# A minibinder against a Bet v I/Major latex protein domain

A lone tyrosine is the only aromatic residue in this site on a Bet v I/Major latex protein domain-containing protein from Selaginella moellendorffii. The rest of the site mixes small hydrophobic residues with lysines and glutamates.

Target sequence: MAPSTVTKELPLAIPAPKLWAAIMDAQLLAKAVKPVVTSVEVEGSDGAIGSIRTVNFNAEIVGFPYIKEKVTILDESSMTIGASLIEGGYLGSQLKSHSATITVKPNGQGSVMVWVLTYEPLIENPNIDGIVEAFVKSFKAVEAYLQSTN

Starting 83-residue minibinder: MEESEKGADLTAQLKALLYWLTDDDDDDDEDEEIEEERAEIMAEAMEIVKNADENVDADDFEDIIQRAEEILAKMRKKKKKKQ

A model of the two together, with the target as the first chain:
């Protein structure tokens, strides 16, 4: 099957530099999405190309115990980071490949997060809606966390 | 200083949890027991935040988190059954 792409633009009431700093901070992200995410482990220098985040989940909530993602794109000037899953999640069961990019753009005093998911299906109807929903809920939770820490 | 920063951080985490418990896709589901339990957890979490004055106690936080895990798991099972 050919690769497919989904784009989601998520307005957030967080200034772009603050949101970008949070995206680059694995431990902050893990705290903001408790108890769905139970821990995050990093191999290498977090955020750098080639670094790996292992995101552990409560499998009773999410349906799988972890994902392992490797950073493949980092462009600080455009606040863009991209990663590919190398293990876990729906890889091997519903998806042959799964990668995504996030770009943070200023939007007035807030920001817009532009998320682009690219994937190759292994089954006819992979649960892409679930992935999109999890992304949106996660970053709305991050928004709430960031608004509360200042 | 460390204690007050930890309490403020736990407050922020609990506020983020309240958003996660809010299910925009949950339309008048007929499982009122799950909805009542979710609402109870949310109300208790809001009361904890209110009484803590931005300094949520770790034991209160852990209690709410454990109960949230259980209800979120029940919500997932409900959605899976409807699919």
């Amino acid at each position: 099957m050919a690769p497919s792409t989904v784009t989601k633009e998520l307005p957030l009431a967080i200034p772009a530099p603050k949101l970008w700093a949070a995206i680059m901070d694995a431990q902050l992200l893990a705290k903001a999405v408790k108890p769905v995410v139970t821990s995050v482990e990093v191999e290498g220098s977090d955020g750098a190309i080639g670094s790996i985040r292992t995101v552990n989940f409560n499998a009773e909530i999410v349906g799988f115990p972890y994902i392992k993602e490797k950073v493949t794109i980092l462009d600080e000037s455009s606040m863009t980071i991209g990663a590919s899953l190398i293990e876990g999640g729906y890889l091997g069961s519903q998806l042959k490949s799964h990668s995504a990019t996030i770009t943070v753009k200023p939007n007035g005093q807030g920001s817009v997060m532009v998320w682009v998911l690219t994937y190759e299906p292994l089954i006819e109807n992979p649960n892409i809606d679930g992935i999109v929903e999890a992304f949106v809920k996660s970053f709305k939770a991050v928004e709430a966390y960031l608004q509360s820490t200042n | 200083m460390e204690e007050s920063e930890k309490g403020a951080d736990l407050t922020a985490q609990l506020k983020a949890l309240l958003y996660w418990l809010t299910d925009d896709d949950d339309d008048d589901d007929e499982d009122e027991e799950i909805e009542e339990e979710r609402a109870e957890i949310m109300a208790e979490a809001m009361e904890i935040v209110k009484n803590a004055d931005e300094n949520v106690d770790a034991d209160d936080f852990e209690d709410i988190i454990q109960r949230a895990e259980e209800i979120l798991a029940k919500m997932r099972k409900k959605k899976k059954k409807k699919q």

Nothing here was made or assayed, so all structures and binding effects are predictions. Each variant is built on, and compared with, the best design so far, called the reference. Swaps are always in the binder.

## Helices 1 and 3 at the target surface

In Q13E/E69D, binder Gln13 starts against target Lys31 and Tyr145, while Glu69 touches Pro35 and hydrogen-bonds to Asn58. The variant ranks far worse, with no reliable binding pose. The shorter aspartate may miss Asn58, but either swap could be responsible.

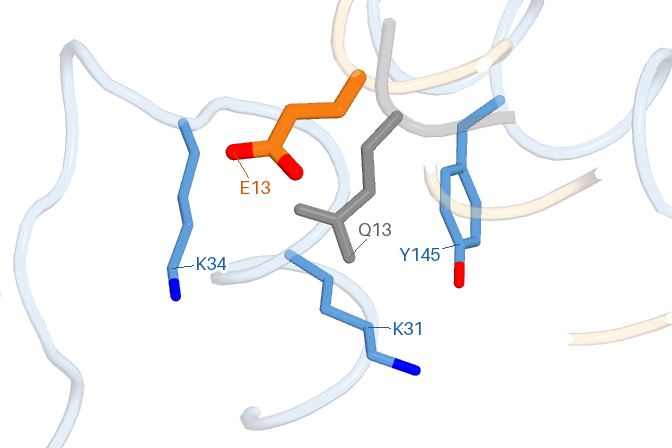
Q13E beside target Lys31, Lys34 and Tyr145, with the old side chain gray, the new one orange and target residues blue. Only one of the repeated predictions is pictured each time, with dashes for its possible hydrogen bonds; the text follows the consensus of the predictions, so the two can differ.

K15H/K77Q replaces lysines that only graze the target, Lys15 at Ala144 and Ser148, and Lys77 at Glu60. Binding is predicted to weaken. The pose becomes uncertain, which such marginal contacts do not explain.

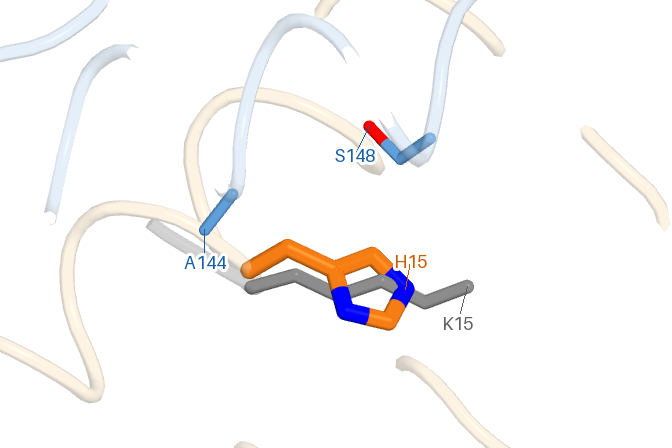
K15H near target Ala144 and Ser148.

A12H/A16V/D25E changes binder Ala12, against target Tyr145 and Ser148; Ala16, against Ala141 and Tyr145; and Asp25, near the like-charged Glu133. It ranks better and becomes the reference. His12 hydrogen-bonds to the Ala32 backbone and contacts Ala32, Ala144 and Tyr145. Val16 meets Val33, Lys34 and Ala141, and Glu25 makes no lasting contact.

Helix 1 also trades partners: binder Asp9 loses Lys31 and Tyr145, Gln13 gains Lys34 and Pro35, and Leu17 reaches Pro35. Fuller packing and less repulsion may both contribute.

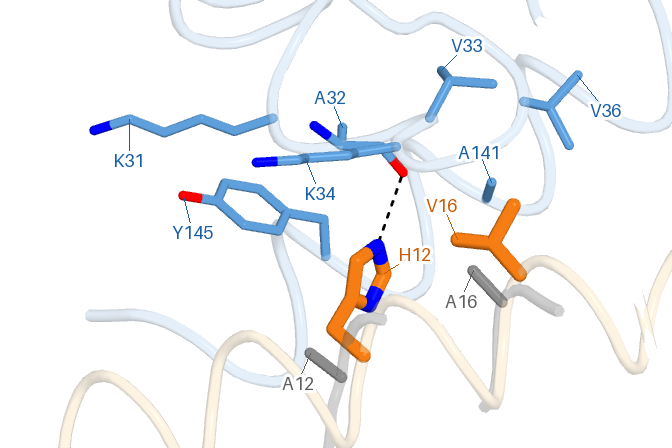
A16V and A12H among target Ala32, Val33, Lys34, Ala141 and Tyr145, with the old binder superposed on the new pose.

H12V/Q13K/V16D alters the binder residues facing target Ala32 and Tyr145, Lys34 and Pro35, and Val33 and Ala141, respectively. Predicted binding weakens sharply, and no dependable pose emerges. Valine cannot supply the histidine's hydrogen bond, and aspartate would put a charge among nonpolar groups; either could be costly.

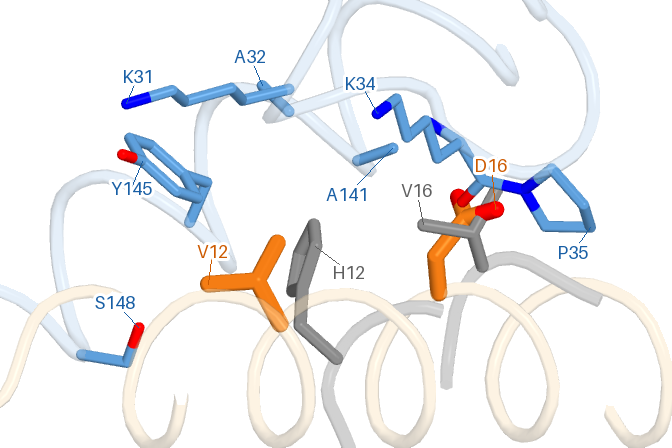
H12V and V16D near target Ala32, Lys34, Ala141 and Tyr145.

## The Ile61 patch and the Lys137 helix

In T11R/T22Q/M42A/E69M, only binder Glu69 has a steady partner, target Ile61. The combination is predicted to strengthen binding and is carried forward. Met69 touches Pro35 and Ile61, while the other new residues stay clear of the target. A flexible nonpolar chain plausibly suits this patch better than a carboxylate, although binder Lys79 loses its salt bridge to Glu133.

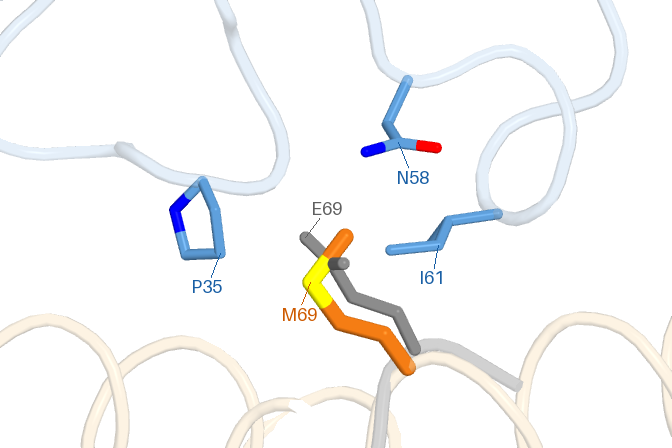
E69M beside target Pro35, Asn58 and Ile61.

Y19L/R76E replaces binder Tyr19, which lies on target Lys137, Lys140 and Ala141, and Arg76, which touches Glu60 and Gly63. This pair ranks better, giving a new reference. Leu19 keeps Lys140 and Ala141, Glu76 runs along Glu60, Ile61, Val62 and Gly63, and binder Trp20 exchanges Ile61 for Val33. Since an acid beside Glu60 is not an obvious match, the gain may come from fit rather than charge.

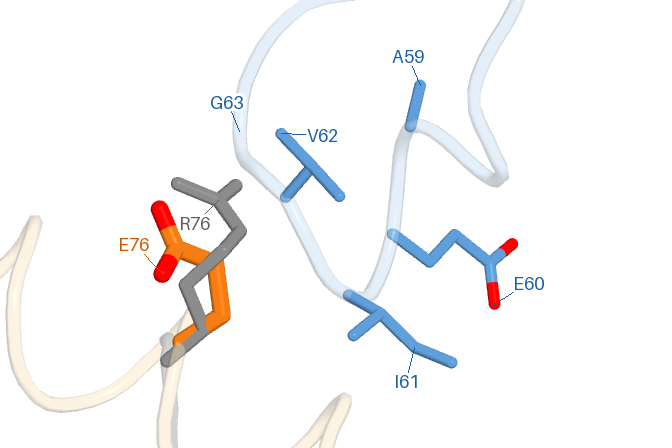
R76E along target Glu60, Ile61, Val62 and Gly63.

A58I/M69A/E76K involves binder Ala58, with no steady contact; Met69, on target Ile61; and Glu76, along Glu60 to Gly63. The result ranks worse. Ile58 remains uninvolved, and Ala69 and Lys76 only skim the surface. Lost packing probably outweighs any attraction between Lys76 and Glu60.

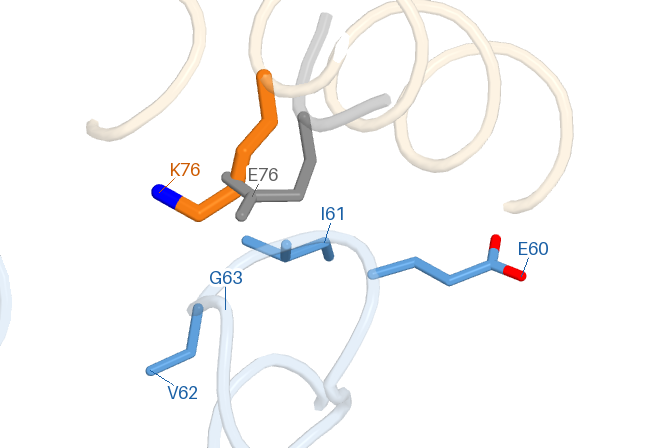
E76K beside target Glu60 to Gly63.

## The Val33 patch and its surroundings

V16R/E76Q changes binder Val16, set against target Val33, Lys34 and Ala141, together with Glu76 on the Glu60–Gly63 stretch. It is predicted to weaken binding greatly and yields no trustworthy pose. Arginine is probably too long and too charged for the valine's place, though the glutamine may contribute.

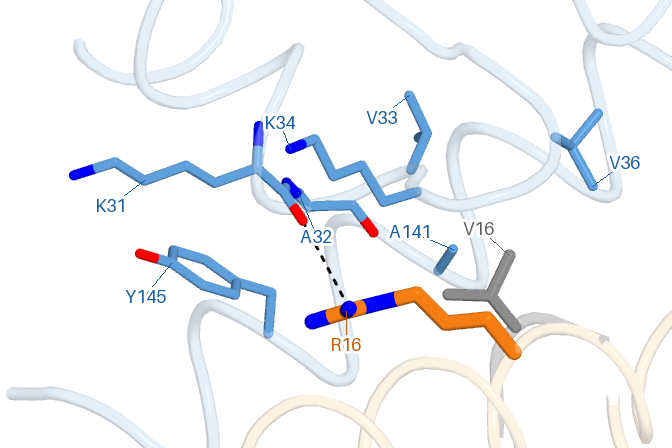
V16R near target Val33, Lys34, Ala141 and Tyr145.

K15Q/K50A removes two binder lysines that lack steady target partners. The ranking is essentially unchanged, and the reference stays. Neither replacement engages the target, consistent with positions outside the interface.

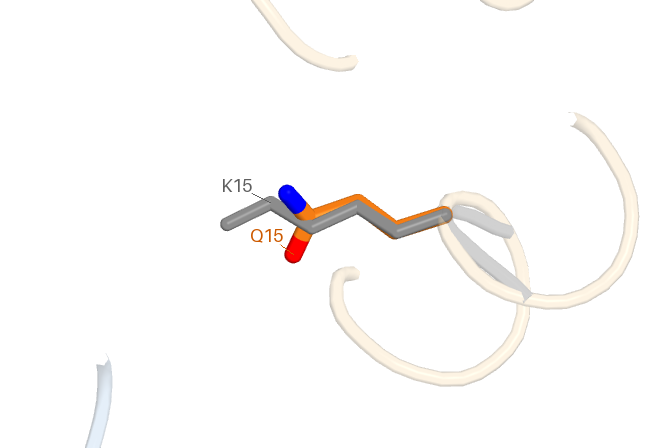
K15Q, with no target residue close enough to draw.

V16F/L17Q/A73I acts on binder Val16, at target Val33, Lys34 and Ala141; Leu17, at Pro35; and Ala73, at Glu60. The variant ranks far worse, and its placement is unresolved. Phenylalanine or isoleucine may crowd the interface, while glutamine offers Pro35 a less hydrophobic partner.

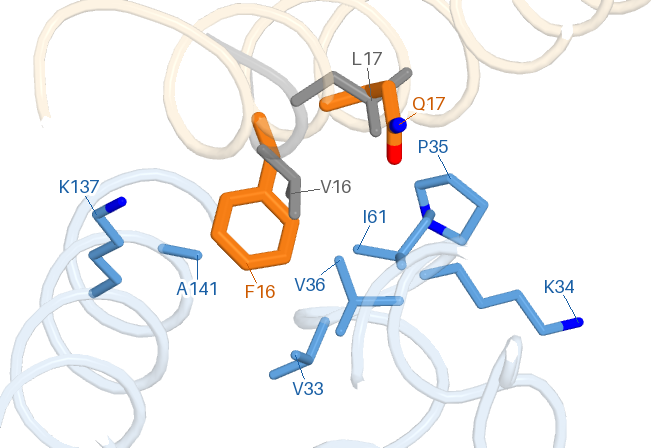
V16F and L17Q near target Val33, Lys34, Pro35 and Ala141.

In L19F/K77R, binder Leu19 rests on target Lys140 and Ala141, and Lys77 has no regular contact. Predicted binding holds about level, so neither swap is kept. Phe19 also reaches Lys137, while Arg77 finds no partner. Ring and leucine apparently cover the lysines' hydrocarbon stems comparably well.

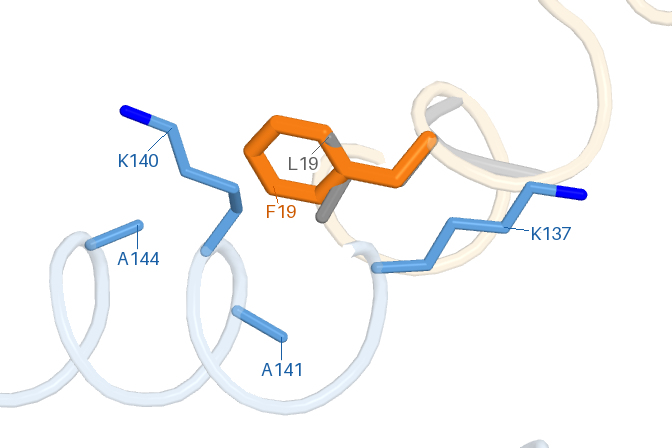
L19F beside target Lys137, Lys140 and Ala141.

Q13L/V16A changes binder Gln13, on target Lys34 and Pro35, and Val16, on Val33, Lys34 and Ala141. It ranks much worse, without a credible pose. Alanine may underfill the space, but the starting design docked with Ala16, so losing the polar Gln13 may also matter.

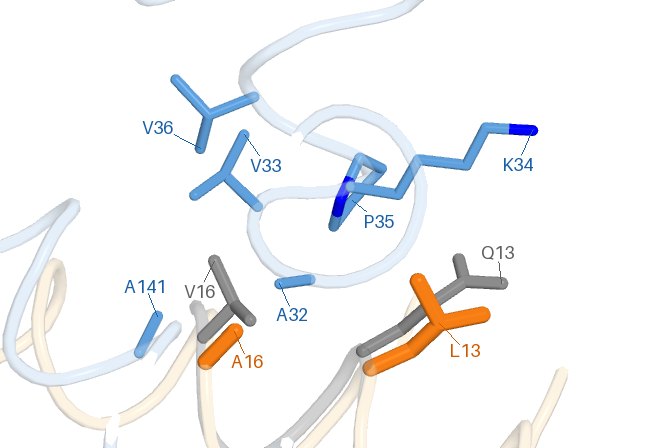
V16A and Q13L near target Val33, Lys34, Pro35 and Ala141.

## Contacts around Ile61 and Lys140

D23E/L72E/E76D/K80R replaces binder Asp23, near target Glu133; Leu72, on Ile61; Glu76, along Glu60 to Gly63; and Lys80, on Gly63. Binding is predicted to weaken substantially. Glu72 only brushes Ile61, and the other new residues make no stable contact. Helix 3 seems to lose much of its hold when a charge replaces leucine and the acid at 76 shortens.

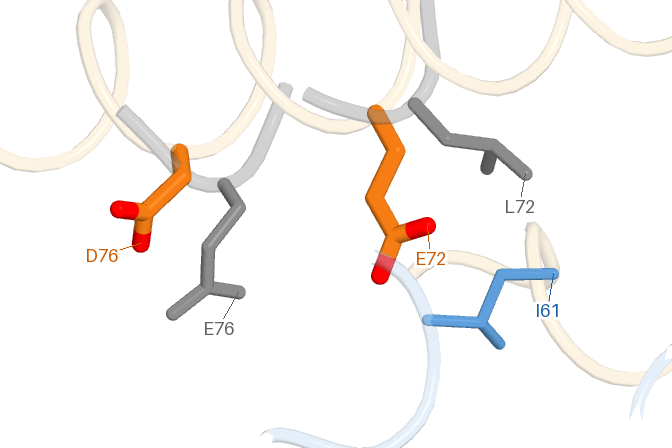
E76D and L72E near target Ile61, with the old binder superposed on the new pose.

W20Y/L72N exchanges binder Trp20, against target Val33, Val36 and Lys137, and Leu72, against Ile61. The pair ranks far worse. Tyr20 keeps Val36 and Lys137, adds Ile61 and hydrogen-bonds to Ser138, but loses Val33. Asn72 disengages, and binder Glu76 sheds most of its contacts. The new hydrogen bond apparently cannot repay the lost packing.

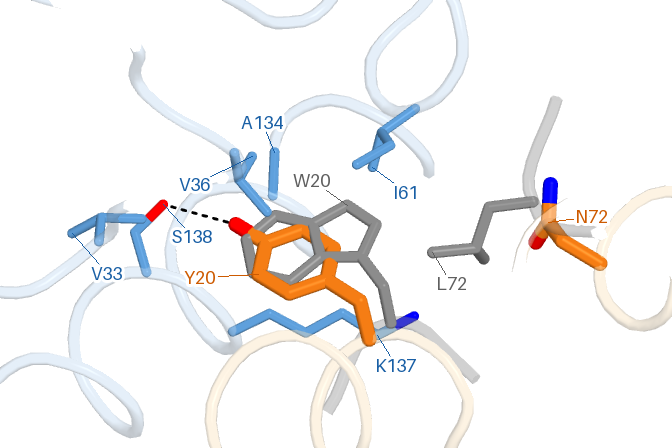
W20Y and L72N near target Val33, Val36, Ile61, Lys137 and Ser138.

L19F/D27H/E47A combines a swap at binder Leu19, on target Lys140 and Ala141, with two at noncontacting positions. It ranks about the same and is not adopted. Phe19 again adds Lys137, while His27 and Ala47 remain out of contact, reinforcing the inference that position 19 accepts either hydrophobic shape.

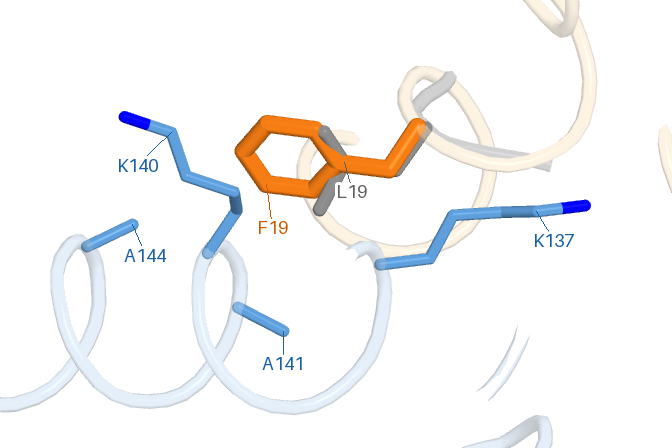
L19F against target Lys137, Lys140 and Ala141.

Q13Y/L19E/A73Q changes binder Gln13, at target Lys34 and Pro35; Leu19, at Lys140 and Ala141; and Ala73, at Glu60. Weaker binding is predicted. Tyr13 retains both partners, and Gln73 hydrogen-bonds to Glu60. Glu19 lies against Lys137 and Lys140 without a salt bridge and gives up Ala141, a possible source of the loss.

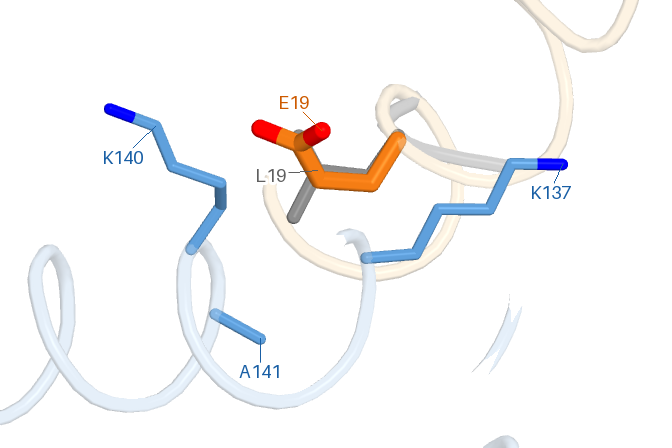
L19E beside target Lys137, Lys140 and Ala141.

L19D/M69V shortens binder Leu19, on target Lys140 and Ala141, and Met69, on Ile61. The variant ranks far worse. Val69 keeps Ile61, but Asp19 scarcely reaches Lys137 and Lys140. Binder Val16 and Trp20 both lose Val33, and Glu76 loses Glu60, suggesting that the shorter side chains loosen the wider interface.

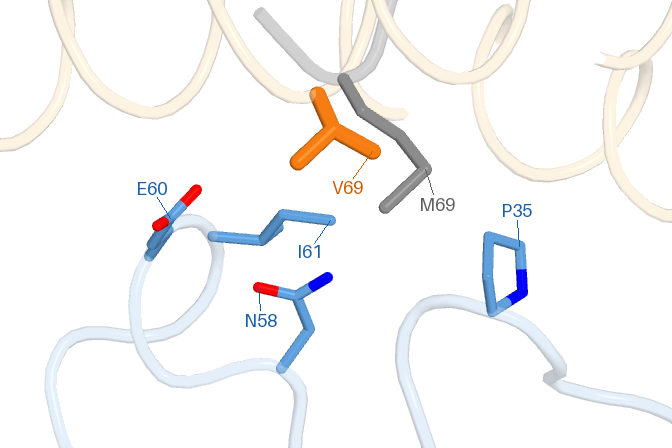
M69V near target Pro35, Asn58, Glu60 and Ile61.

## The complex and the target's preferences

The best design is the reference reached with Y19L/R76E, which also carries A12H/A16V/D25E and T11R/T22Q/M42A/E69M. It ranks far better than the start, and its interface is predicted with confidence.

Final sequence: MEESEKGADLRHQLKVLLLWLQDDEDDDDEDEEIEEERAEIAAEAMEIVKNADENVDADDFEDIIQRAMEILAKMEKKKKKKQ

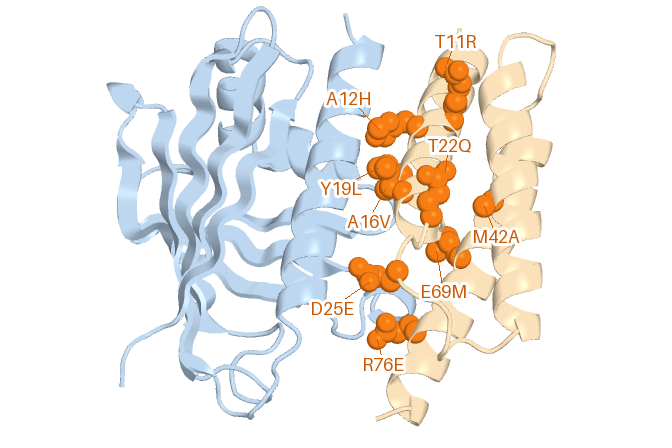
The whole final complex, with the target pale blue, the binder pale orange and side chains that differ from the start as orange spheres.

Every variant combines swaps, so preferences at individual positions are inferences. On binder helix 1, the predictions favor His12 bonding to the target's Ala32 backbone, Gln13 against Lys34 and Pro35, and a compact Val16 between Val33 and Ala141. They also favor Leu17 on Pro35, leucine or phenylalanine at 19 over Lys140 and Ala141, and the large Trp20 ring against Val33 and Val36. On helix 3, they favor long nonpolar side chains, Met69 and Leu72, on target Ile61, a small Ala73 by Glu60, and Glu76 along Glu60 to Gly63.

The predictions disfavor charge or bulk at binder position 16, acids at 19 despite the nearby lysines, polar residues at 72 and shorter side chains at 69 or 76. Overall, they favor closely fitted, largely nonpolar packing over simply matching the target's charges.